# A minibinder against a Sphingomonas HEAT repeat protein

Our target was a HEAT repeat domain-containing protein from Sphingomonas, possibly a single domain of it: MMMARQKSIGASDLMAELQSDPEWVEQERQRREKHKASVDRLQQEMAPEKGPLMADLAEAGFHIESVWDFVNTSDSYPEAIPVLLKHLPLMTHPVLRQGIGRALAVAEAQGLAGPALLAELRREHDAETRWVFANTLTIVADRKDAEQLRAMLDDPRYEDVRERLHQALKNVS

We began with this 79-residue minibinder: MRRRSGFAELNRQERRRNRRRAAEYAAQVLNDPEVIEPSPEDREIIEDIVEYYEDHGIEFTEEDEEMVRSLKAILAMQD

This is the structural model for those sequences.
Amino acid sequence: MMMARQKSIGASDLMAELQSDPEWVEQERQRREKHKASVDRLQQEMAPEKGPLMADLAEAGFHIESVWDFVNTSDSYPEAIPVLLKHLPLMTHPVLRQGIGRALAVAEAQGLAGPALLAELRREHDAETRWVFANTLTIVADRKDAEQLRAMLDDPRYEDVRERLHQALKNVS
Amino acid sequence: MRRRSGFAELNRQERRRNRRRAAEYAAQVLNDPEVIEPSPEDREIIEDIVEYYEDHGIEFTEEDEEMVRSLKAILAMQD
Repeated sequence: MMMARQKSIGASDLMAELQSDPEWVEQERQRREKHKASVDRLQQEMAPEKGPLMADLAEAGFHIESVWDFVNTSDSYPEAIPVLLKHLPLMTHPVLRQGIGRALAVAEAQGLAGPALLAELRREHDAETRWVFANTLTIVADRKDAEQLRAMLDDPRYEDVRERLHQALKNVS
Repeated sequence: MRRRSGFAELNRQERRRNRRRAAEYAAQVLNDPEVIEPSPEDREIIEDIVEYYEDHGIEFTEEDEEMVRSLKAILAMQD
């Protein structure tokens, strides 16, 4: 059976077509420069808190460039969990708090990370970070966390994350 | 307030699965000029990742950044 028509283009042919357009080339250069500057700025902001975290992780055997390397790996890292829990309450930068929060969303942290995440959620004001902590609780909370979860579900301060906290309670019940 | 990307609301395993599907599509397009369009589900996954990357690029590896750049170009050609 023959294909009725071809609608696709390979990435190399696509790149050649775009590279021949001077307006696209200049816009892409500007986007890349803006993106790099933004990343560099965030790295500078995080450096005072990231350094001690990376040092403790290295002592535990983890030689990574960013906590997001844990989020992006398929590998297990049970020996990193205590280090992440130590540093979570010490972080103020939202990228680091969110990165640690997501890195803790693993089976190895179940039964261990619940109390710390509940404590940090109670004092966290950033909506995205609050969602991350509540979402991680759906993975790592256990039965001992159920009473605090029920209390939060009745508290209007947690309305923004109520659905996630409800799921966490359901998972441990 | 800006709505969160669908990618932002994925757990670690879901993020990994969707990045893999997006990378597989990008690789298919690179290696086979007869690949025409992603499935509707794959298109939504790809668009969520591209949208998420714009404000969260620091979370991505160099390999993922190259994948996202390819996906942006592919989506632009299909519009």

The site spanned a short strand near the target's N-terminus, the helices following it, and a patch around Trp68, Arg102, Glu128 and Trp131. The binder met it with three helices, a strand and several loops. Every structure and outcome you will meet here was predicted computationally, and none was measured. Each variant was built on the best design so far, the incumbent, and compared with it.

## Helix 3 and its partners

We started with K72R, in binder helix 3, where lysine had no stable contact with the target. The substitution left a predicted stronger binder, which became the incumbent. Arg72 formed a salt bridge with target Glu28 and lay against target Arg31 despite their shared charge, while binder Glu54 paired with Arg31. Arginine's broad guanidinium group probably suited this mixed-charge surface better.

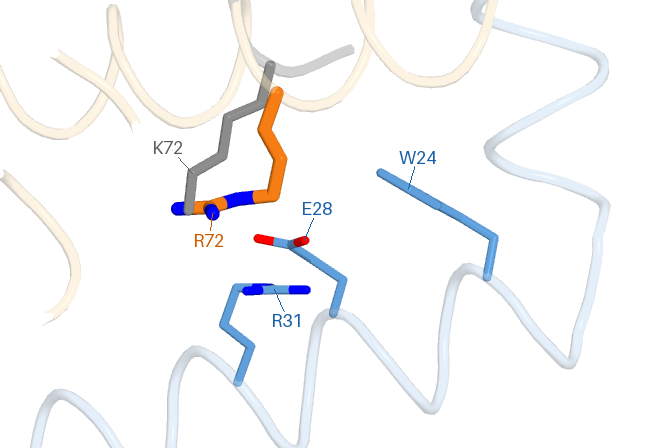
K72R beside target Trp24, Glu28 and Arg31, with the old side chain gray, the new one orange and target residues blue. In every panel, a dashed line is a polar contact in that particular model; a bond that most other predictions lack is treated as absent in the text.

Next came Y52M with R69V. Binder Tyr52, in helix 2, had grazed target Glu128, and binder Arg69, in helix 3, had sat near the like-charged target Arg32. My read on the pair was a probable large loss in affinity. Met52 found no lasting partner, and Val69 only brushed target Glu28. Removing an apparent repulsion was not enough, though I could not apportion blame.

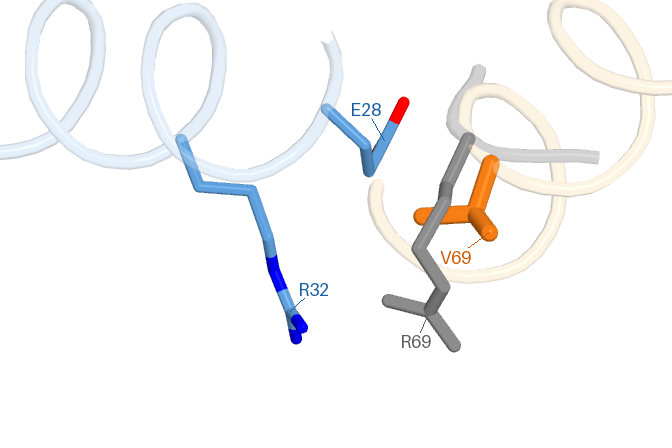
R69V with target Glu28 and Arg32.

E59K and R72W changed binder Glu59, which rested on target Trp68 from helix 2, and the newly installed Arg72. Carrying both, the binder formed a far weaker predicted interaction than the incumbent. It could not be placed reliably, so I had no new contacts to read. Tryptophan could not have kept the Glu28 salt bridge, but the charge reversal might also have mattered.

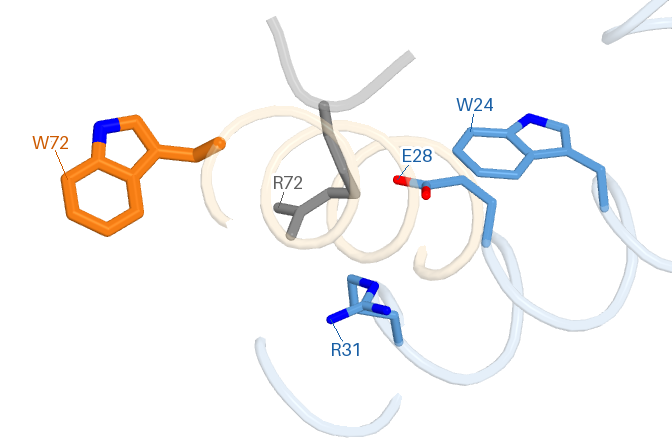
R72W, laid onto the earlier design's pose, with target Trp24, Glu28 and Arg31.

## The face toward Arg102 and His35

L10A trimmed a leucine in the binder's N-terminal loop, at a position with a backbone hydrogen bond to target Arg102. It left a binder expected to be stronger, and we kept it. Ala10 scarcely reached Arg102, but binder Arg12 gained a hydrogen bond to target Tyr77, binder Val35 a backbone bond to target Ile9, and binder Ile58 contact with target Val95. Perhaps the smaller side chain let the whole binder settle.

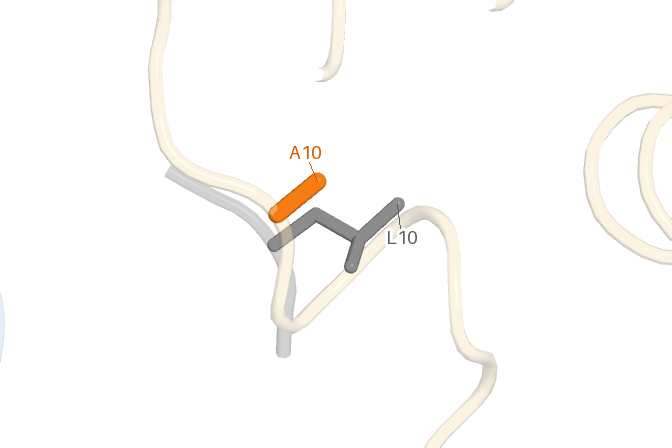
L10A, with no target residue close enough to draw.

Y52R revisited the binder tyrosine that skimmed target Glu128. I read this one as a probable loss in affinity. Arg52 made a salt bridge with Glu128, but also approached target Arg102. The pose shifted and the newly gained Tyr77 and Ile9 bonds vanished, so the bridge apparently cost more than it earned.

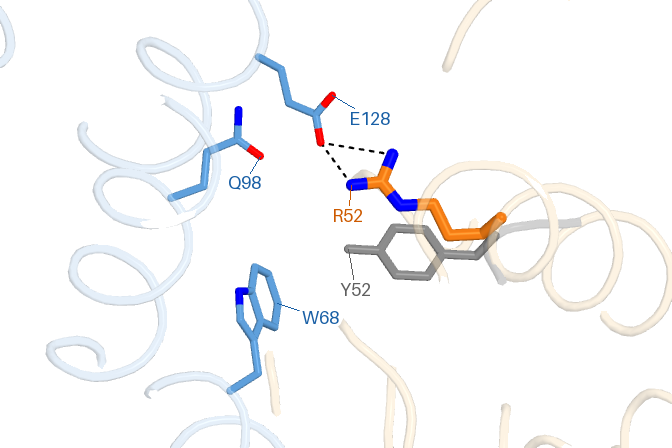
Y52R with target Trp68, Gln98 and Glu128.

In binder helix 1, R15M and R19Q replaced one arginine lying against target Arg102 and another just reaching target Asn72. With these, the modelled interaction fell far below the incumbent's. Met15 and Gln19 kept similar contacts, while packing on target Val95 and Trp24 disappeared elsewhere. The local contacts did not explain so large a drop.

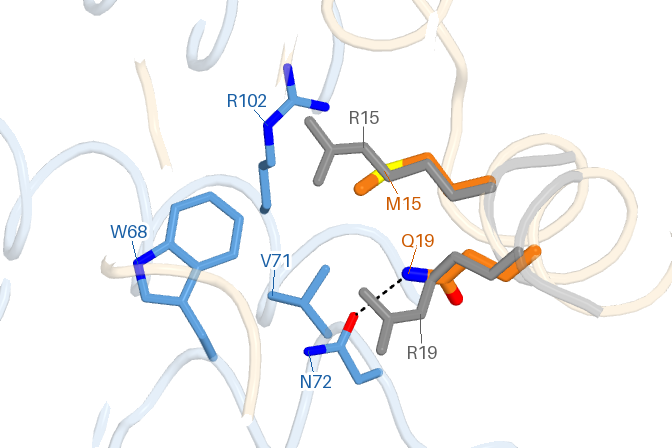
R15M and R19Q with target Trp68, Val71, Asn72 and Arg102.

R15W then changed only the binder arginine beside target Arg102. It left a weaker binder in the prediction. Trp15 lay against target Trp68 and Val71 and hydrogen-bonded to Asn72, but binder Arg16 lost target Ser74. Both variants at position 15 removed a like-charge pair without benefit, which suggested that this repulsion was not limiting.

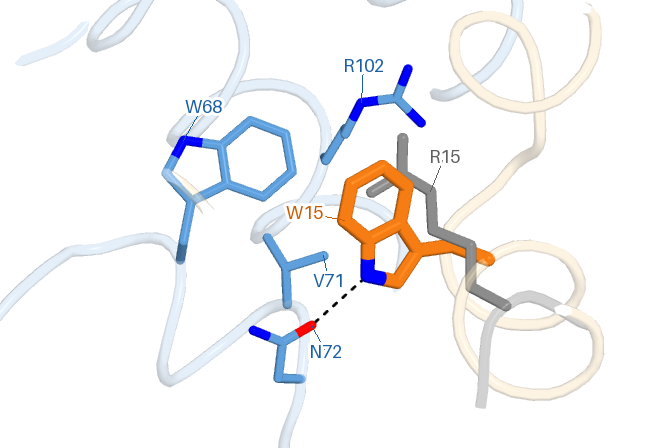
R15W with target Trp68, Val71, Asn72 and Arg102.

Y53V replaced a tyrosine in binder helix 2 that both leaned on and hydrogen-bonded to target His35. My read was a probable steep fall in affinity. Val53 hardly reached the histidine, and the pose moved. Lacking both ring and hydroxyl, valine presumably could not anchor the helix.

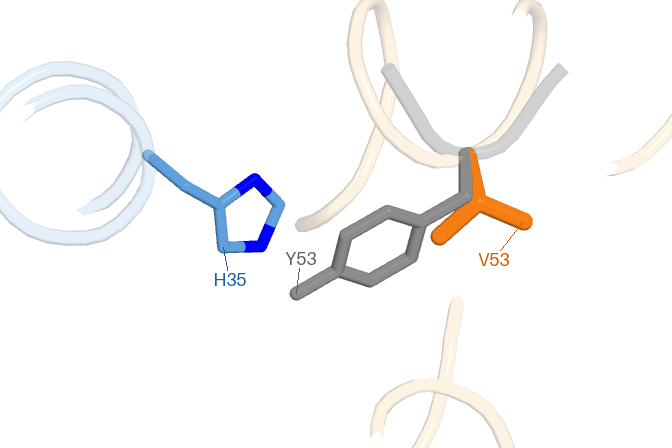
Y53V with target His35.

## The loops and helix 2

A8G and P33G altered two binder loop residues whose backbones hydrogen-bonded to target Arg102 and Ala11, respectively. Carrying the pair, the binder made a stronger computed interaction and became the incumbent. Both bonds survived. Binder Asp32 and Glu34 gained hydrogen bonds to the backbones of target Ser12 and Ile9, and binder Val35 settled against target Leu14. Glycine's freedom may have helped the strand fit, though neither substitution was tested alone.

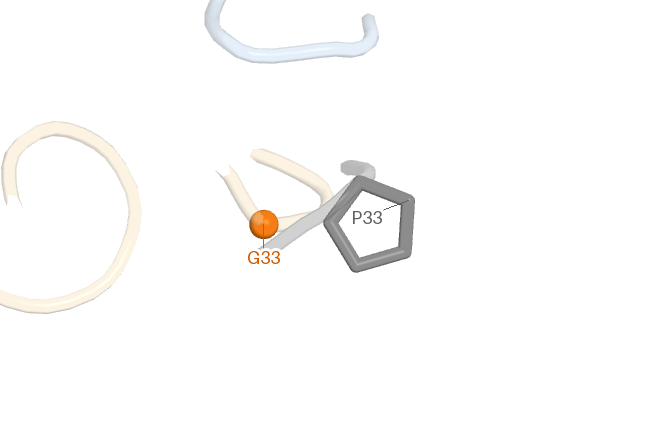
P33G, with no target residue near enough to show.

G8A restored alanine at that backbone bond to target Arg102, while Y52W enlarged the binder tyrosine, now skirting target Trp68 and Arg102. Together they left a binder predicted to be weaker. Ala8 kept the bond and Trp52 made only glancing contacts, while binder Ile58 lost target Val39 and Leu42. The larger ring may have displaced helix 2, but the reversion could have contributed.

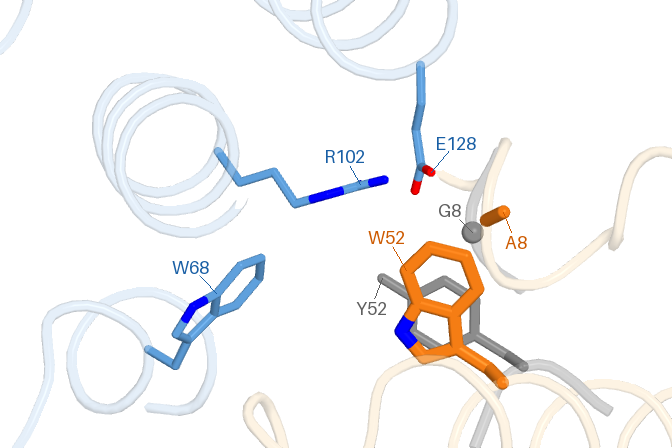
G8A and Y52W with target Trp68, Arg102 and Glu128.

N11T changed a binder loop residue with no consistent partner, and G57P a helix 2 glycine at the fringe of target His35 and Val39. My read was probably no real difference in affinity, so the incumbent stayed. Thr11 brushed target Trp131, Asn135 and Arg164, and Pro57 rested on target Ser38 and Leu42. These additions seemed too peripheral to matter.

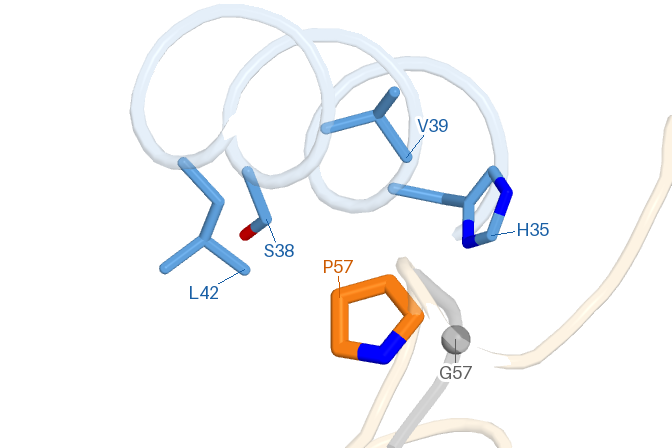
G57P with target His35, Ser38, Val39 and Leu42.

E59W put a large aromatic where the binder's glutamate lay on target Trp68. The resulting interaction was modelled as weaker than the incumbent's. Trp59 touched target Trp68, Val95 and Gly99, but binder Ile58 lost Val95. The ring may simply have taken over its neighbor's contact, while giving up a possibly useful negative charge.

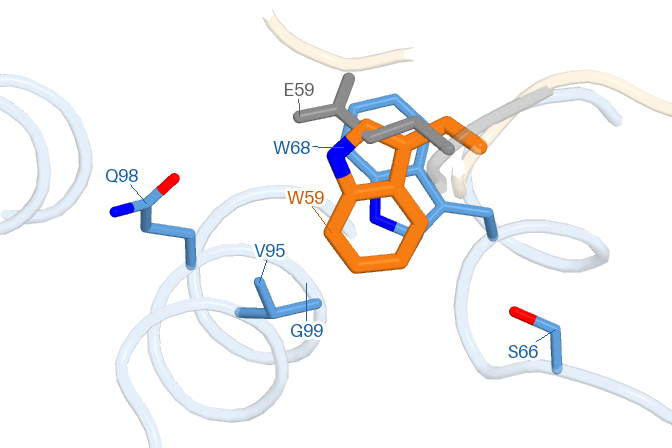
E59W with target Ser66, Trp68, Val95, Gln98 and Gly99.

E9D shortened a binder loop glutamate resting on target Trp131, and I58K replaced the isoleucine nestled among target Val39, Leu42, Gln43, Met46 and Val95. They left a binder expected to be much weaker. Asp9 nearly lost Trp131. Lys58 turned to target Gln98 and Glu128, and binder His56 lost its hold on Glu128. I suspected the vacated hydrophobic patch most, although the two substitutions were not separated.

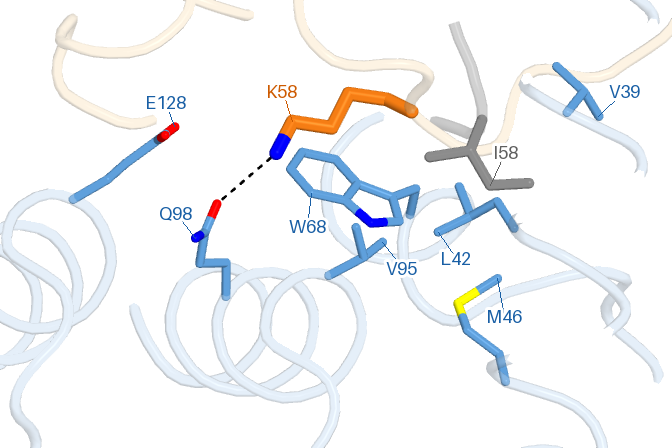
I58K with target Val39, Leu42, Met46, Trp68, Val95, Gln98 and Glu128.

## Along the target's N-terminal helices

D32F removed the binder loop aspartate bonded to the backbone of target Ser12, and A76L enlarged a helix 3 alanine touching target Leu18. I read the pair as a probable loss in affinity. Phe32 only skimmed target Ala11 and Ser12, Leu76 still met Leu18, and nearby packing on target Leu14 and Met15 slipped. Either the missing hydrogen bond or the added bulk could have been responsible.

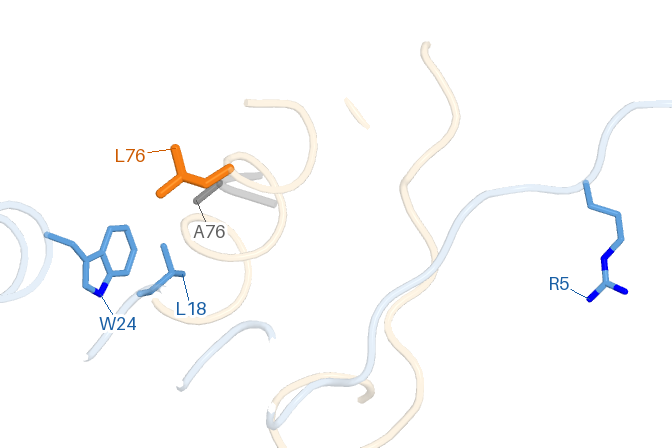
A76L with target Arg5, Leu18 and Trp24.

G57P then returned alone, at the binder glycine bordering target His35 and Val39. Carrying it, the binder matched the incumbent's predicted interaction, and we did not keep it. Pro57 made only light contacts, and binder Glu54 lost its salt bridge to target Arg31. The position appeared to tolerate proline without profiting from it.

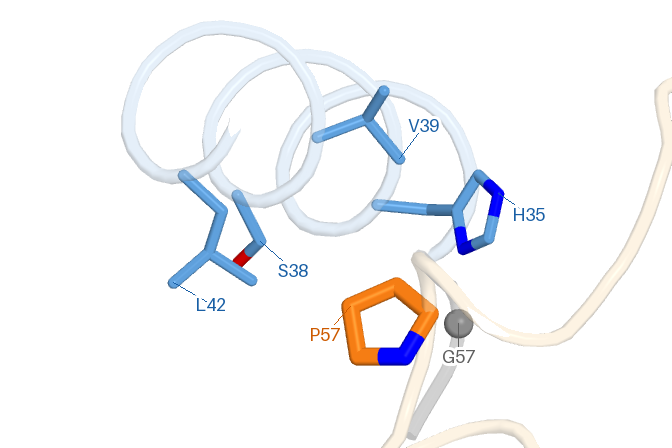
G57P beside target His35, Ser38, Val39 and Leu42.

A73D replaced a small residue of binder helix 3 that sat against target Met15. It left a far weaker binder, by prediction. Asp73 pressed into target Met15, Leu18 and Trp24, close to the like-charged Glu28, and binder Glu34 lost its grip on target Ile9. Burying a carboxylate among nonpolar groups, near another acid, was likely costly.

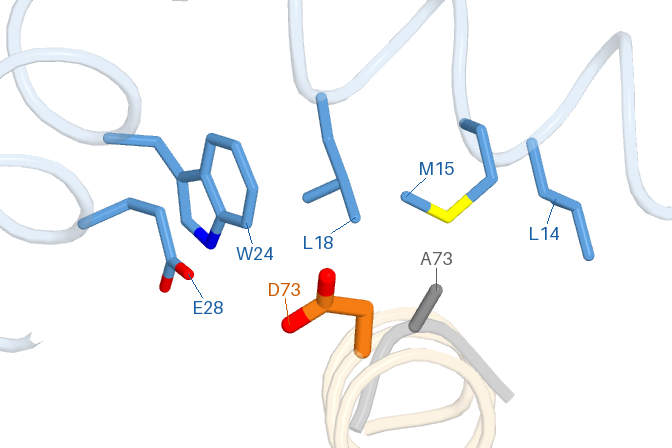
A73D with target Leu14, Met15, Leu18, Trp24 and Glu28.

## The whole interface

The best design carried K72R, L10A, A8G and P33G. Its interface was modelled with confidence, and it was predicted to bind far better than the starting design: MRRRSGFGEANRQERRRNRRRAAEYAAQVLNDGEVIEPSPEDREIIEDIVEYYEDHGIEFTEEDEEMVRSLRAILAMQD

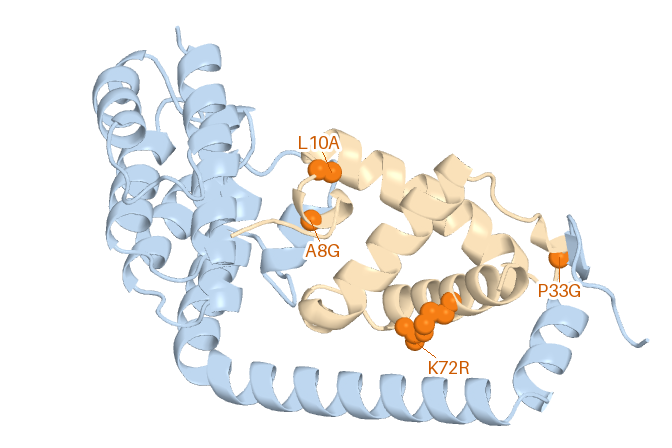
The final complex, with the target pale blue, the binder pale orange and side chains that differ from the start as orange spheres.

So what did this target want? The predictions favored arginine at binder position 72, facing target Glu28, and tyrosine at 53, holding target His35. They favored a hydrophobic side chain at 58, against target Val39, Leu42, Met46 and Val95, and a small, uncharged one at 73, against target Met15. Small loop residues were preferred: alanine at 10 and, as a pair, glycines at 8 and 33. The binder's strand bonded along target Lys7 to Ile9, while its Arg12 and His56, never substituted, held target Tyr77 and Glu128.

The predictions argued against charges in the nonpolar patches, tryptophan at binder positions 15 and 59, and replacing binder Tyr52. They also discouraged removing an arginine merely because another was nearby, or gaining a salt bridge at the expense of the surrounding contacts.